How does a binder get a grip on a surface where prolines, small hydrophobic side chains and stretches of backbone lie among charged residues? That is the problem this site on an MPN domain-containing protein from Sphingomonadaceae sets for a nanobody. Nonpolar groups gain from burial, while polar ones need a partner to replace the water they lose.

The target sequence is: MAPVLTKSTVIRHVRDPEAALRLFNALVASPNEMVAFAYLDPERRLLGMRHTQAGRVDAADVPVRLVVTDALAFDAAMVVMAHTHPGGDPAPSEADRAVTRRLARALRSVEVRLVDHLVLVPGGGASSFRAIGLL

The starting nanobody is: QLQLQESGPGLVKPSETLSLTCTVSGGSVSAGRVVWGWIRQPPGKGLEWIGHIYDGEKTDYNPSLENRVTISVDTSKNQFSLKLSSVTAADTAVYYCARGDVTPSFRSHRGQGTLVTVSS

Predicted starting complex, target first:
């Protein structure tokens, strides 16, 4: 399952959690755990997205090098991350927390901010790392 | 609408148990698919996740604290609680309760915070 990089062709801003949820909502249609990233400029305008299927381990297989490369390629100021739990449990796992810390540190070293990580479940629910203090 | 309010003693002696309660109004602590959590900010430091509870029983705790932390729900009072045992001065912090979902209301995801000082 190759990751898909999409450049934004319309003006869209991601300024609040609802906007971010709408951006990633289609991911929950897959029966597989999916991971996606949105790349934003300083005004939170969407520059592009990347999505891929997560491995057999939750978010632990997140390709940190690839996300940093994308962020630099888009000249992004911010990244929003999301992944899905097809089973319906919105709580982030220990592995999700660990990889998120690694990604946030890597992005910070190139002056890009990981502004949130959302865990999406079927039926429209989501949890936010920022809301619970994990970012 | 949704509001979260921390309550509990502001001063706790070393070695004792810190006990805080979060009262939920404008919503239900029993709402499905919602994660309820506790966060703290020690003086001069960033926010630290303490733990959270899902579905009234499924808990996950910060590994650095997990042997001292209990989070629980009281549905009859629409509250959830934090107990942190064997406290030291390092546990002095502003404590916040939080709702971890991204539903339309952004105003009430986190309480105002309560300072707990651990001191003789």

Every structure and outcome here is a computed prediction, and none comes from an experiment. Residues are numbered sequentially along each chain, without an antibody numbering scheme. Each variant adds one mutation to the best design so far and is compared with it.

Changing A to R at position 98, at the base of the binder's CDR3, gives a much poorer predicted binder. A98 only grazes the target's A131 and I132, and with arginine the complex has no reliable modelled arrangement. A plausible reading is that a long, charged side chain cannot be housed where a methyl group sits beside these nonpolar residues.

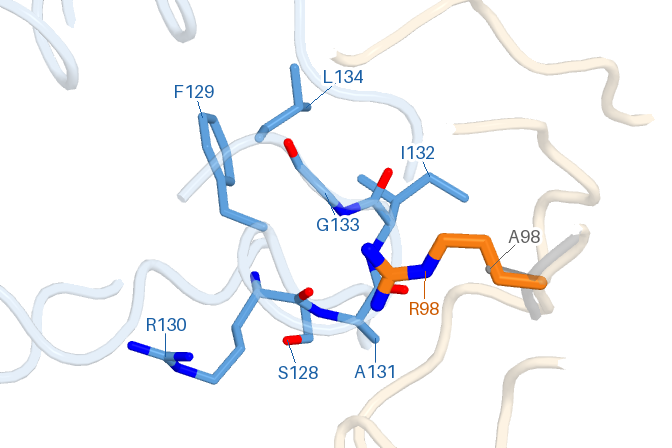
A to R at position 98 is overlaid on the earlier pose, with the old side chain gray, the new one orange and target residues, including A131 and I132, blue. Here and below, any dashes link polar atoms that lie close in one sampled model; some don't hold up in repeat predictions, and the text doesn't count them.

In CDR2, K to Q at position 58 scores far below the starting design. K58 has no persistent partner on the target, and the glutamine variant cannot be placed with confidence. The mutation removes a positive charge, which could matter at a distance, but direct contacts do not explain the loss.

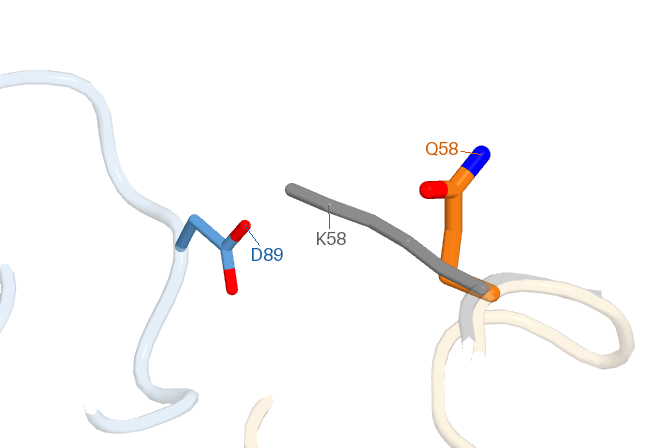
K to Q at position 58 is overlaid on the earlier pose, with target D89.

G to Q at position 100, in CDR3, is computed to be strongly unfavorable. G100 forms a backbone-to-backbone hydrogen bond with the target's S128, a strand residue, whereas the variant has no dependable binding mode. Such a bond draws the two main chains close together, probably leaving little room for a side chain.

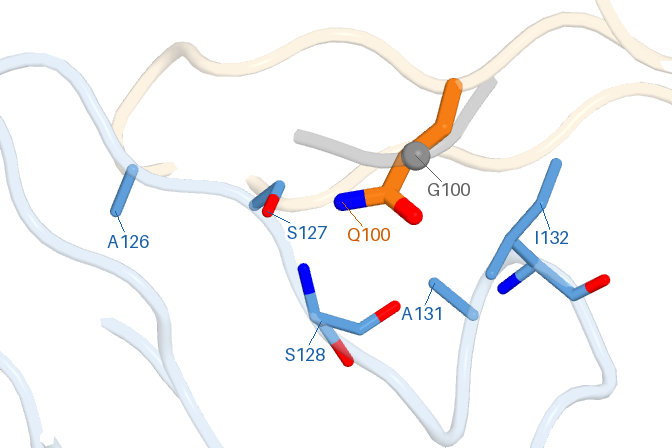
G to Q at position 100 is shown with target A126, S127, S128, A131 and I132.

The variant with Y to P at position 61, in CDR2, underperforms badly in silico. Y61 makes no lasting target contact, and the variant's placement is uncertain, so the interface offers no explanation. Proline restricts the backbone and lacks an amide hydrogen, and it may disturb the nanobody's own fold.

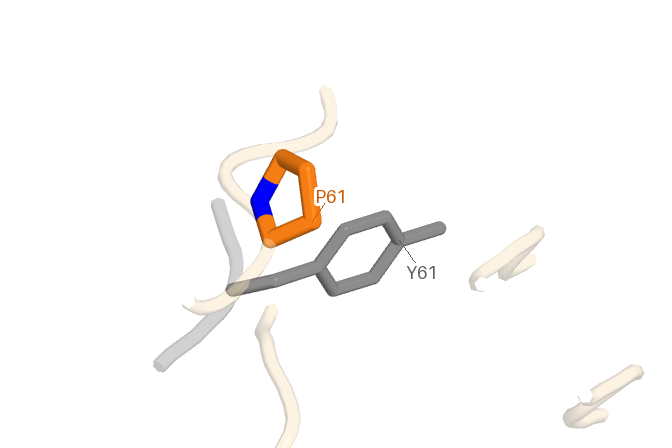
Y to P at position 61 is shown, with no target residue near enough to draw.

With R to L at position 33, in CDR1, predicted affinity is much lower. R33 hydrogen-bonds to the backbone of the target's P122, in a loop. A leucine side chain cannot donate that bond, which may be why no convincing complex emerges.

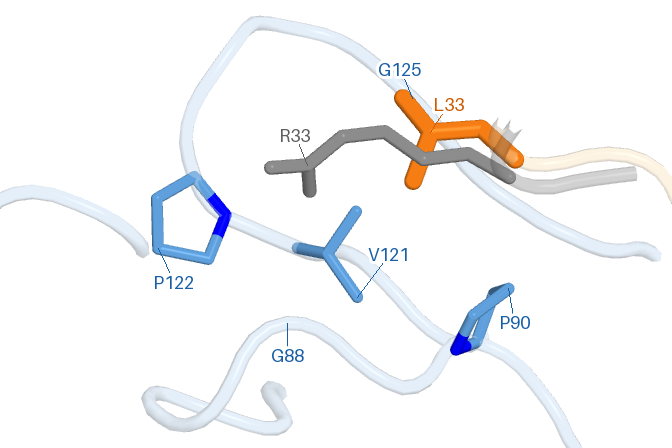
R to L at position 33 is overlaid on the earlier pose, near target P90, V121 and P122.

D to E at position 101, in CDR3, scores far below the starting design. D101 only brushes the target's A126, S127 and A131, yet the glutamate variant has no settled position on the target. Since the charge is unchanged, the extra length or flexibility may upset the shape of the loop. A chemically conservative mutation need not be structurally conservative.

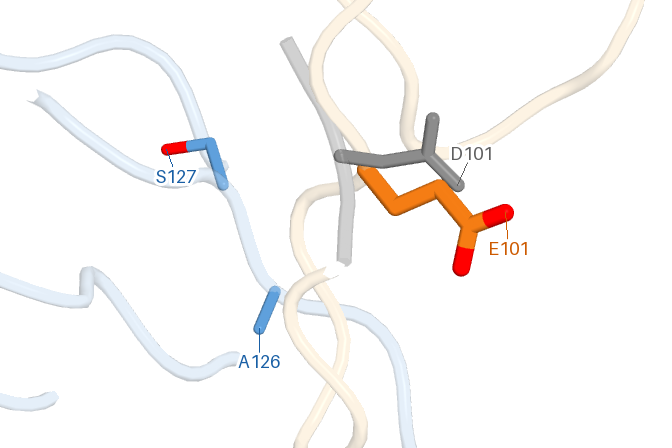
D to E at position 101 is overlaid on the earlier pose, beside target A126 and S127.

Mutating V to W at position 102, also in CDR3, yields a far poorer predicted binder. V102 nestles against the target's P17, L21, A126 and S128, while its backbone hydrogen-bonds to that of A126. The tryptophan variant gives no trustworthy geometry, and its large ring is probably more than this spot between helix and strand can hold.

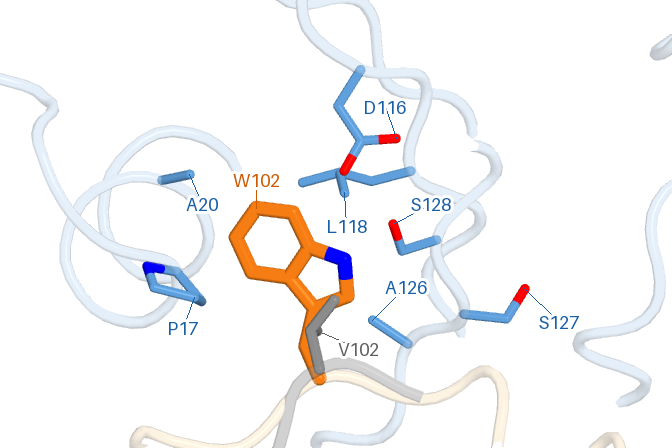
V to W at position 102 is shown among target residues including P17, L118, A126 and S128.

R to F at position 33 is computed to be highly unfavorable. The arginine's hydrogen bond to the backbone of target P122 is again unavailable, and the complex is poorly defined. With aliphatic and aromatic replacements faring alike, hydrophobic bulk seems no substitute for a flexible side chain with a charged tip.

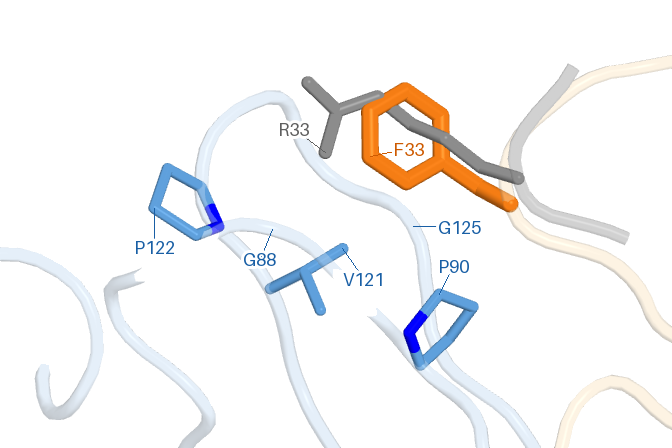
R to F at position 33 is overlaid on the earlier pose, near target P90, V121 and P122.

Predicted affinity is far lower after R to I at position 99, in CDR3. R99 has only a glancing contact with the target's A131, and the isoleucine variant cannot be positioned reliably. So slight a contact does not account for so large a drop.

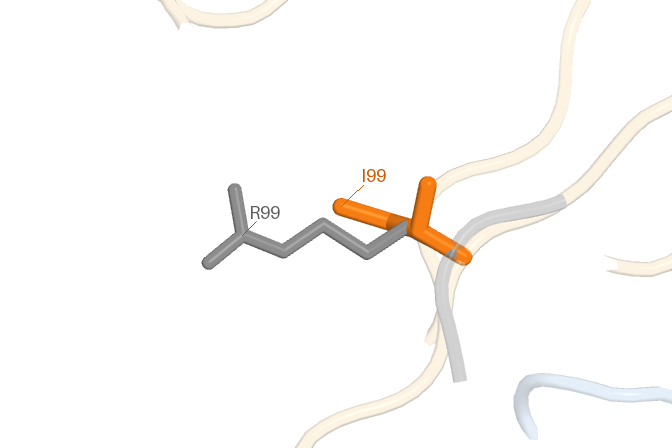
R to I at position 99 is overlaid on the earlier pose, with no target residue close enough to draw.

V to N at position 102 heavily underperforms the starting design in silico. Valine's contacts with the target's P17 and L21 give way to an uncertain arrangement. Asparagine is close to valine in size, so the likelier problem is a polar amide in largely nonpolar surroundings.

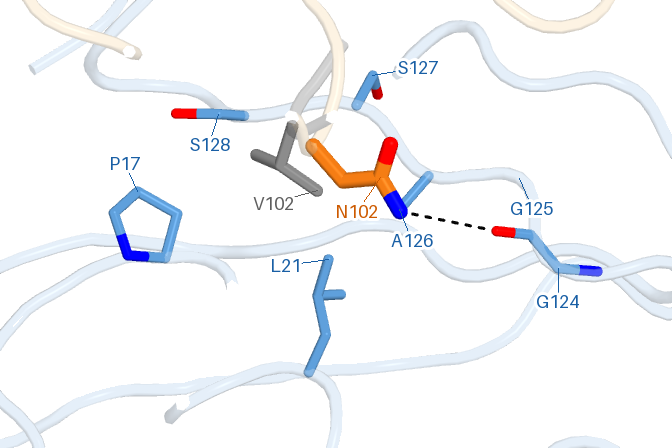
V to N at position 102 is shown with target residues including P17, L21 and A126.

The variant carrying V to L at position 102 is a much poorer predicted binder. Leucine keeps the hydrophobic character that valine presents to target P17 and L21, but no credible binding mode results. Taken with tryptophan and asparagine, this suggests that shape matters as well as polarity. Valine is compact and branches at its beta carbon, which may suit both the available space and the backbone pairing with target A126.

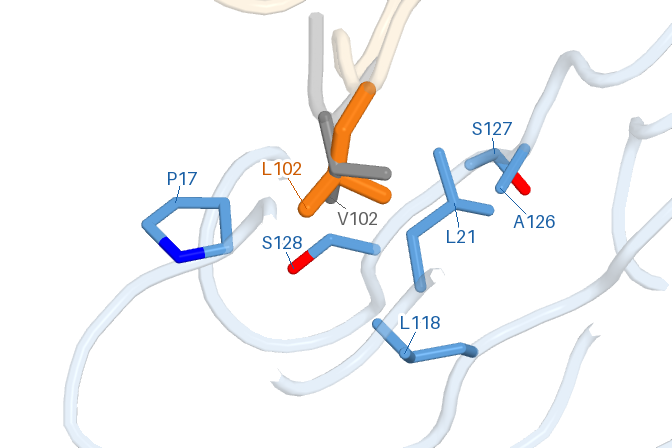
V to L at position 102 is shown with target residues including P17, L21, L118 and A126.

R to Y at position 99 scores far below the starting design. In place of arginine's faint touch on target A131, there is no dependable interface to inspect. Isoleucine and tyrosine both remove the charge, so R99 may help organize the binder's own loop, although its target contacts cannot establish that.

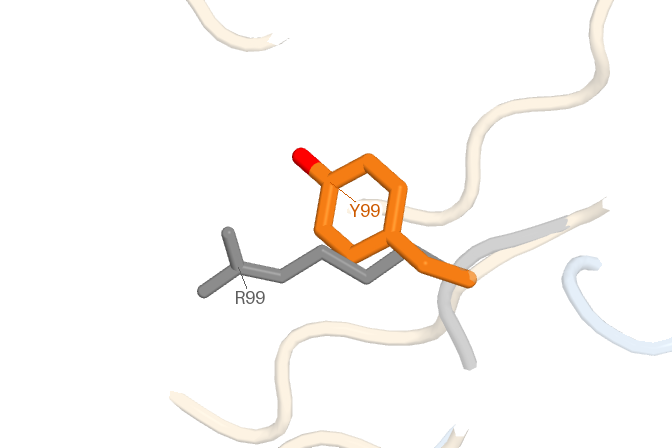
R to Y at position 99 is overlaid on the earlier pose, with no target residue in drawing range.

Changing F to L at position 106, in CDR3, gives a better predicted binder. F106 rests against the target's D16 and P17, while L106 has no consistent target contact in this variant. New contacts therefore do not explain the gain, though a smaller side chain may let the loop settle more comfortably. L106 is carried forward, and this becomes the best design so far.

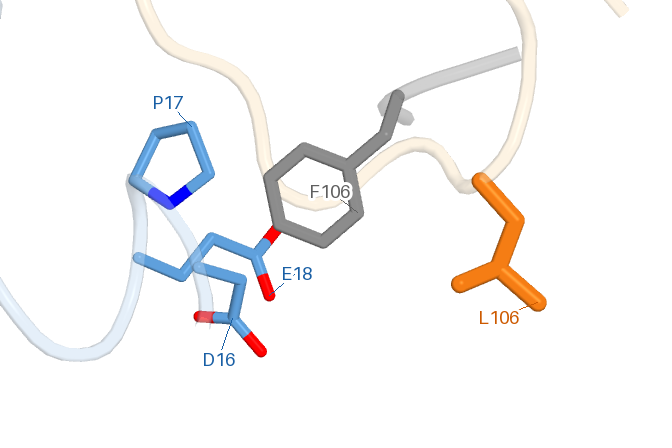
F to L at position 106 is shown with target D16, P17 and E18.

On the L106 background, G to Q at position 100 is again computed to be strongly unfavorable. Glycine still pairs with the backbone of target S128, and glutamine again leaves the complex ill defined. Trimming position 106 does not appear to make room here.

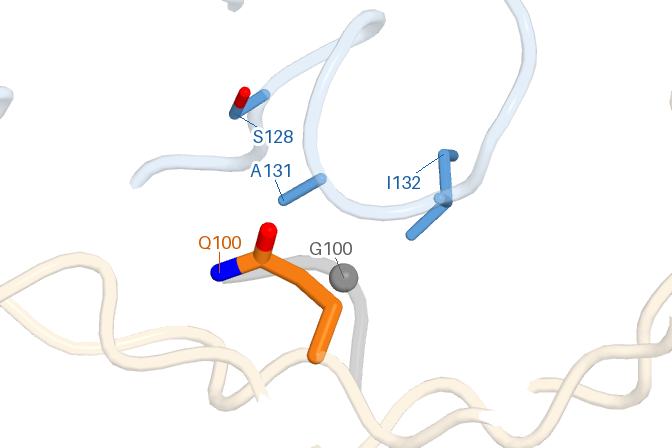
G to Q at position 100 is shown with target S128, A131 and I132.

With Y to R at position 54, in CDR2, predicted affinity is higher. Y54 lies against the target's D89 and P90, whereas R54 forms a salt bridge with D89 and leans on A91. The binder's H52 also gains contact with that alanine. The benefit probably comes from giving an acidic loop residue a complementary charge, while arginine's aliphatic stem can still cover nonpolar surface. R54 joins L106 in the best design so far.

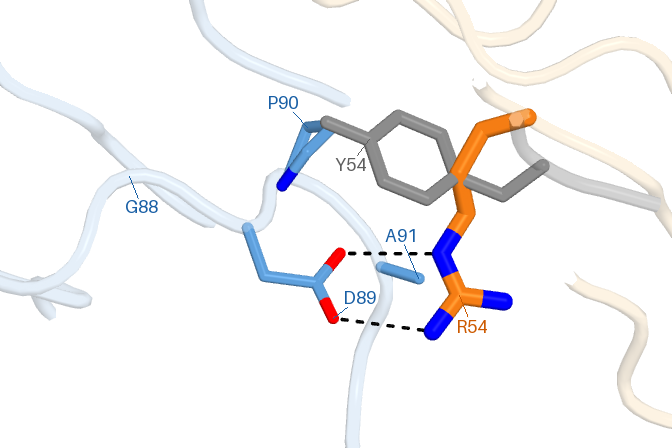
Y to R at position 54 is shown with target G88, D89, P90 and A91.

P to Y at position 104, in CDR3, scores far below the best design so far. In that design P104 just skims the target's E18, and the tyrosine variant has no well-supported placement. Proline's value may lie in holding the loop's shape, which a bulky residue with a freer backbone would not preserve.

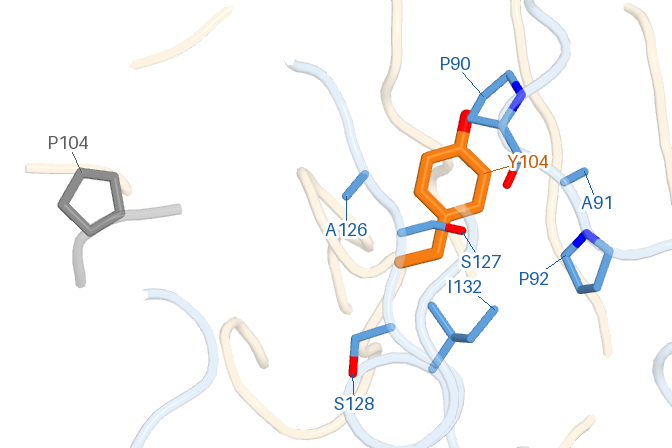
P to Y at position 104 is overlaid on the earlier pose, with target residues including P90, A91, S127 and I132.

With both R54 and L106 present, G to Q at position 100 underperforms severely in silico. The backbone bond from G100 to target S128 is there beforehand, and afterwards no reliable complex is modelled. The same outcome on three backgrounds points to a local need for glycine, although glutamine is the only replacement tried.

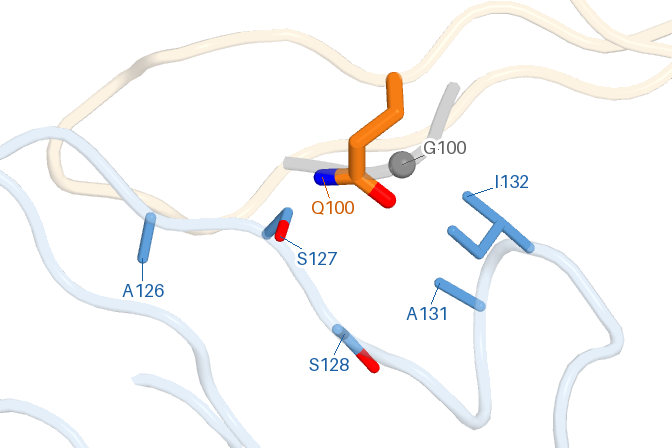
G to Q at position 100 is shown beside target A126, S127, S128, A131 and I132.

V to F at position 35, in CDR1, makes a far poorer predicted binder. V35 sits against the target's P90, A91 and I132. Phenylalanine keeps those contacts and also reaches target P92 and S127, and binder R33 gains contact with target G88. However, binder I39 loses target G133, binder H52 loses target A91, and the backbone bond between binder G100 and target S128 disappears. The ring seems to act as a wedge, touching more of the target locally while prying other parts of the interface apart. V35 stays.

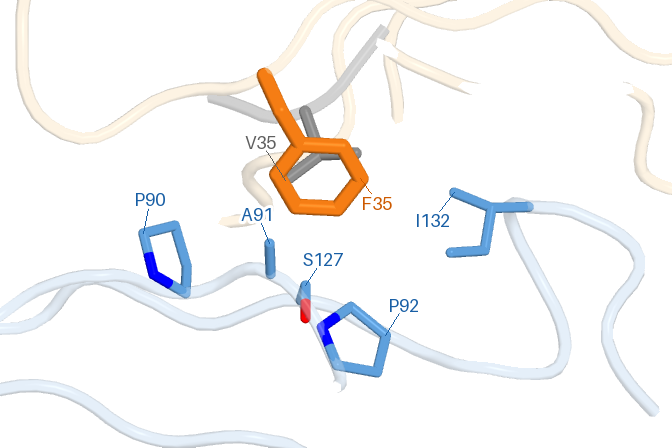
V to F at position 35 is shown with target P90, A91, P92, S127 and I132.

The best design overall combines F to L at position 106 with Y to R at position 54. It scores far above the starting design, and its interface is predicted with moderate confidence.

Its sequence is: QLQLQESGPGLVKPSETLSLTCTVSGGSVSAGRVVWGWIRQPPGKGLEWIGHIRDGEKTDYNPSLENRVTISVDTSKNQFSLKLSSVTAADTAVYYCARGDVTPSLRSHRGQGTLVTVSS

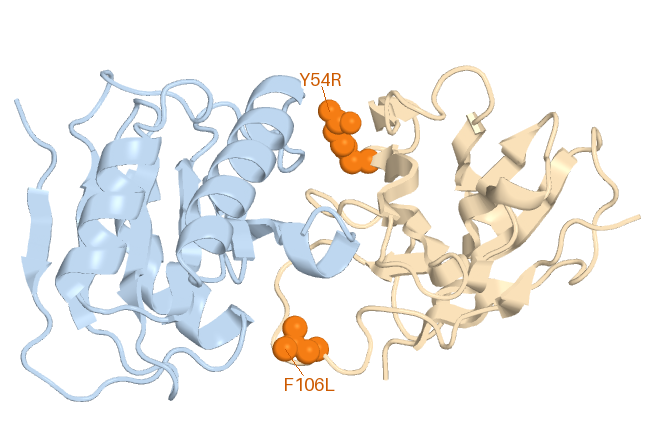
The whole final complex is shown with the target pale blue, the binder pale orange and the mutated side chains, R54 and L106, as orange spheres.

For this target, the predictions favor a binder whose CDR3 runs close along the strand, with G100 and V102 bonding to the backbones of target S128 and A126. That appears to call for glycine at 100 and a compact, branched hydrophobe at 102, facing target P17 and L21. Around target I132, the binder's V35, I39, W49 and H52 supply the packing. Of these only position 35 is varied, and it prefers valine to phenylalanine.

The predictions also favor arginine at binder position 54, opposite target D89, and leucine over phenylalanine at 106, where it meets target P17 in the final model. In that model binder R33 lies against target V121, and binder R110 hydrogen-bonds to the backbone of target R130. The computed outcomes argue against extra bulk at 35, 98, 100 or 102, a polar amide at 102, and hydrophobic replacements for R33. They also favor keeping the binder's K58, Y61, R99, D101 and P104, since a residue that makes little contact with the target is not necessarily free to change.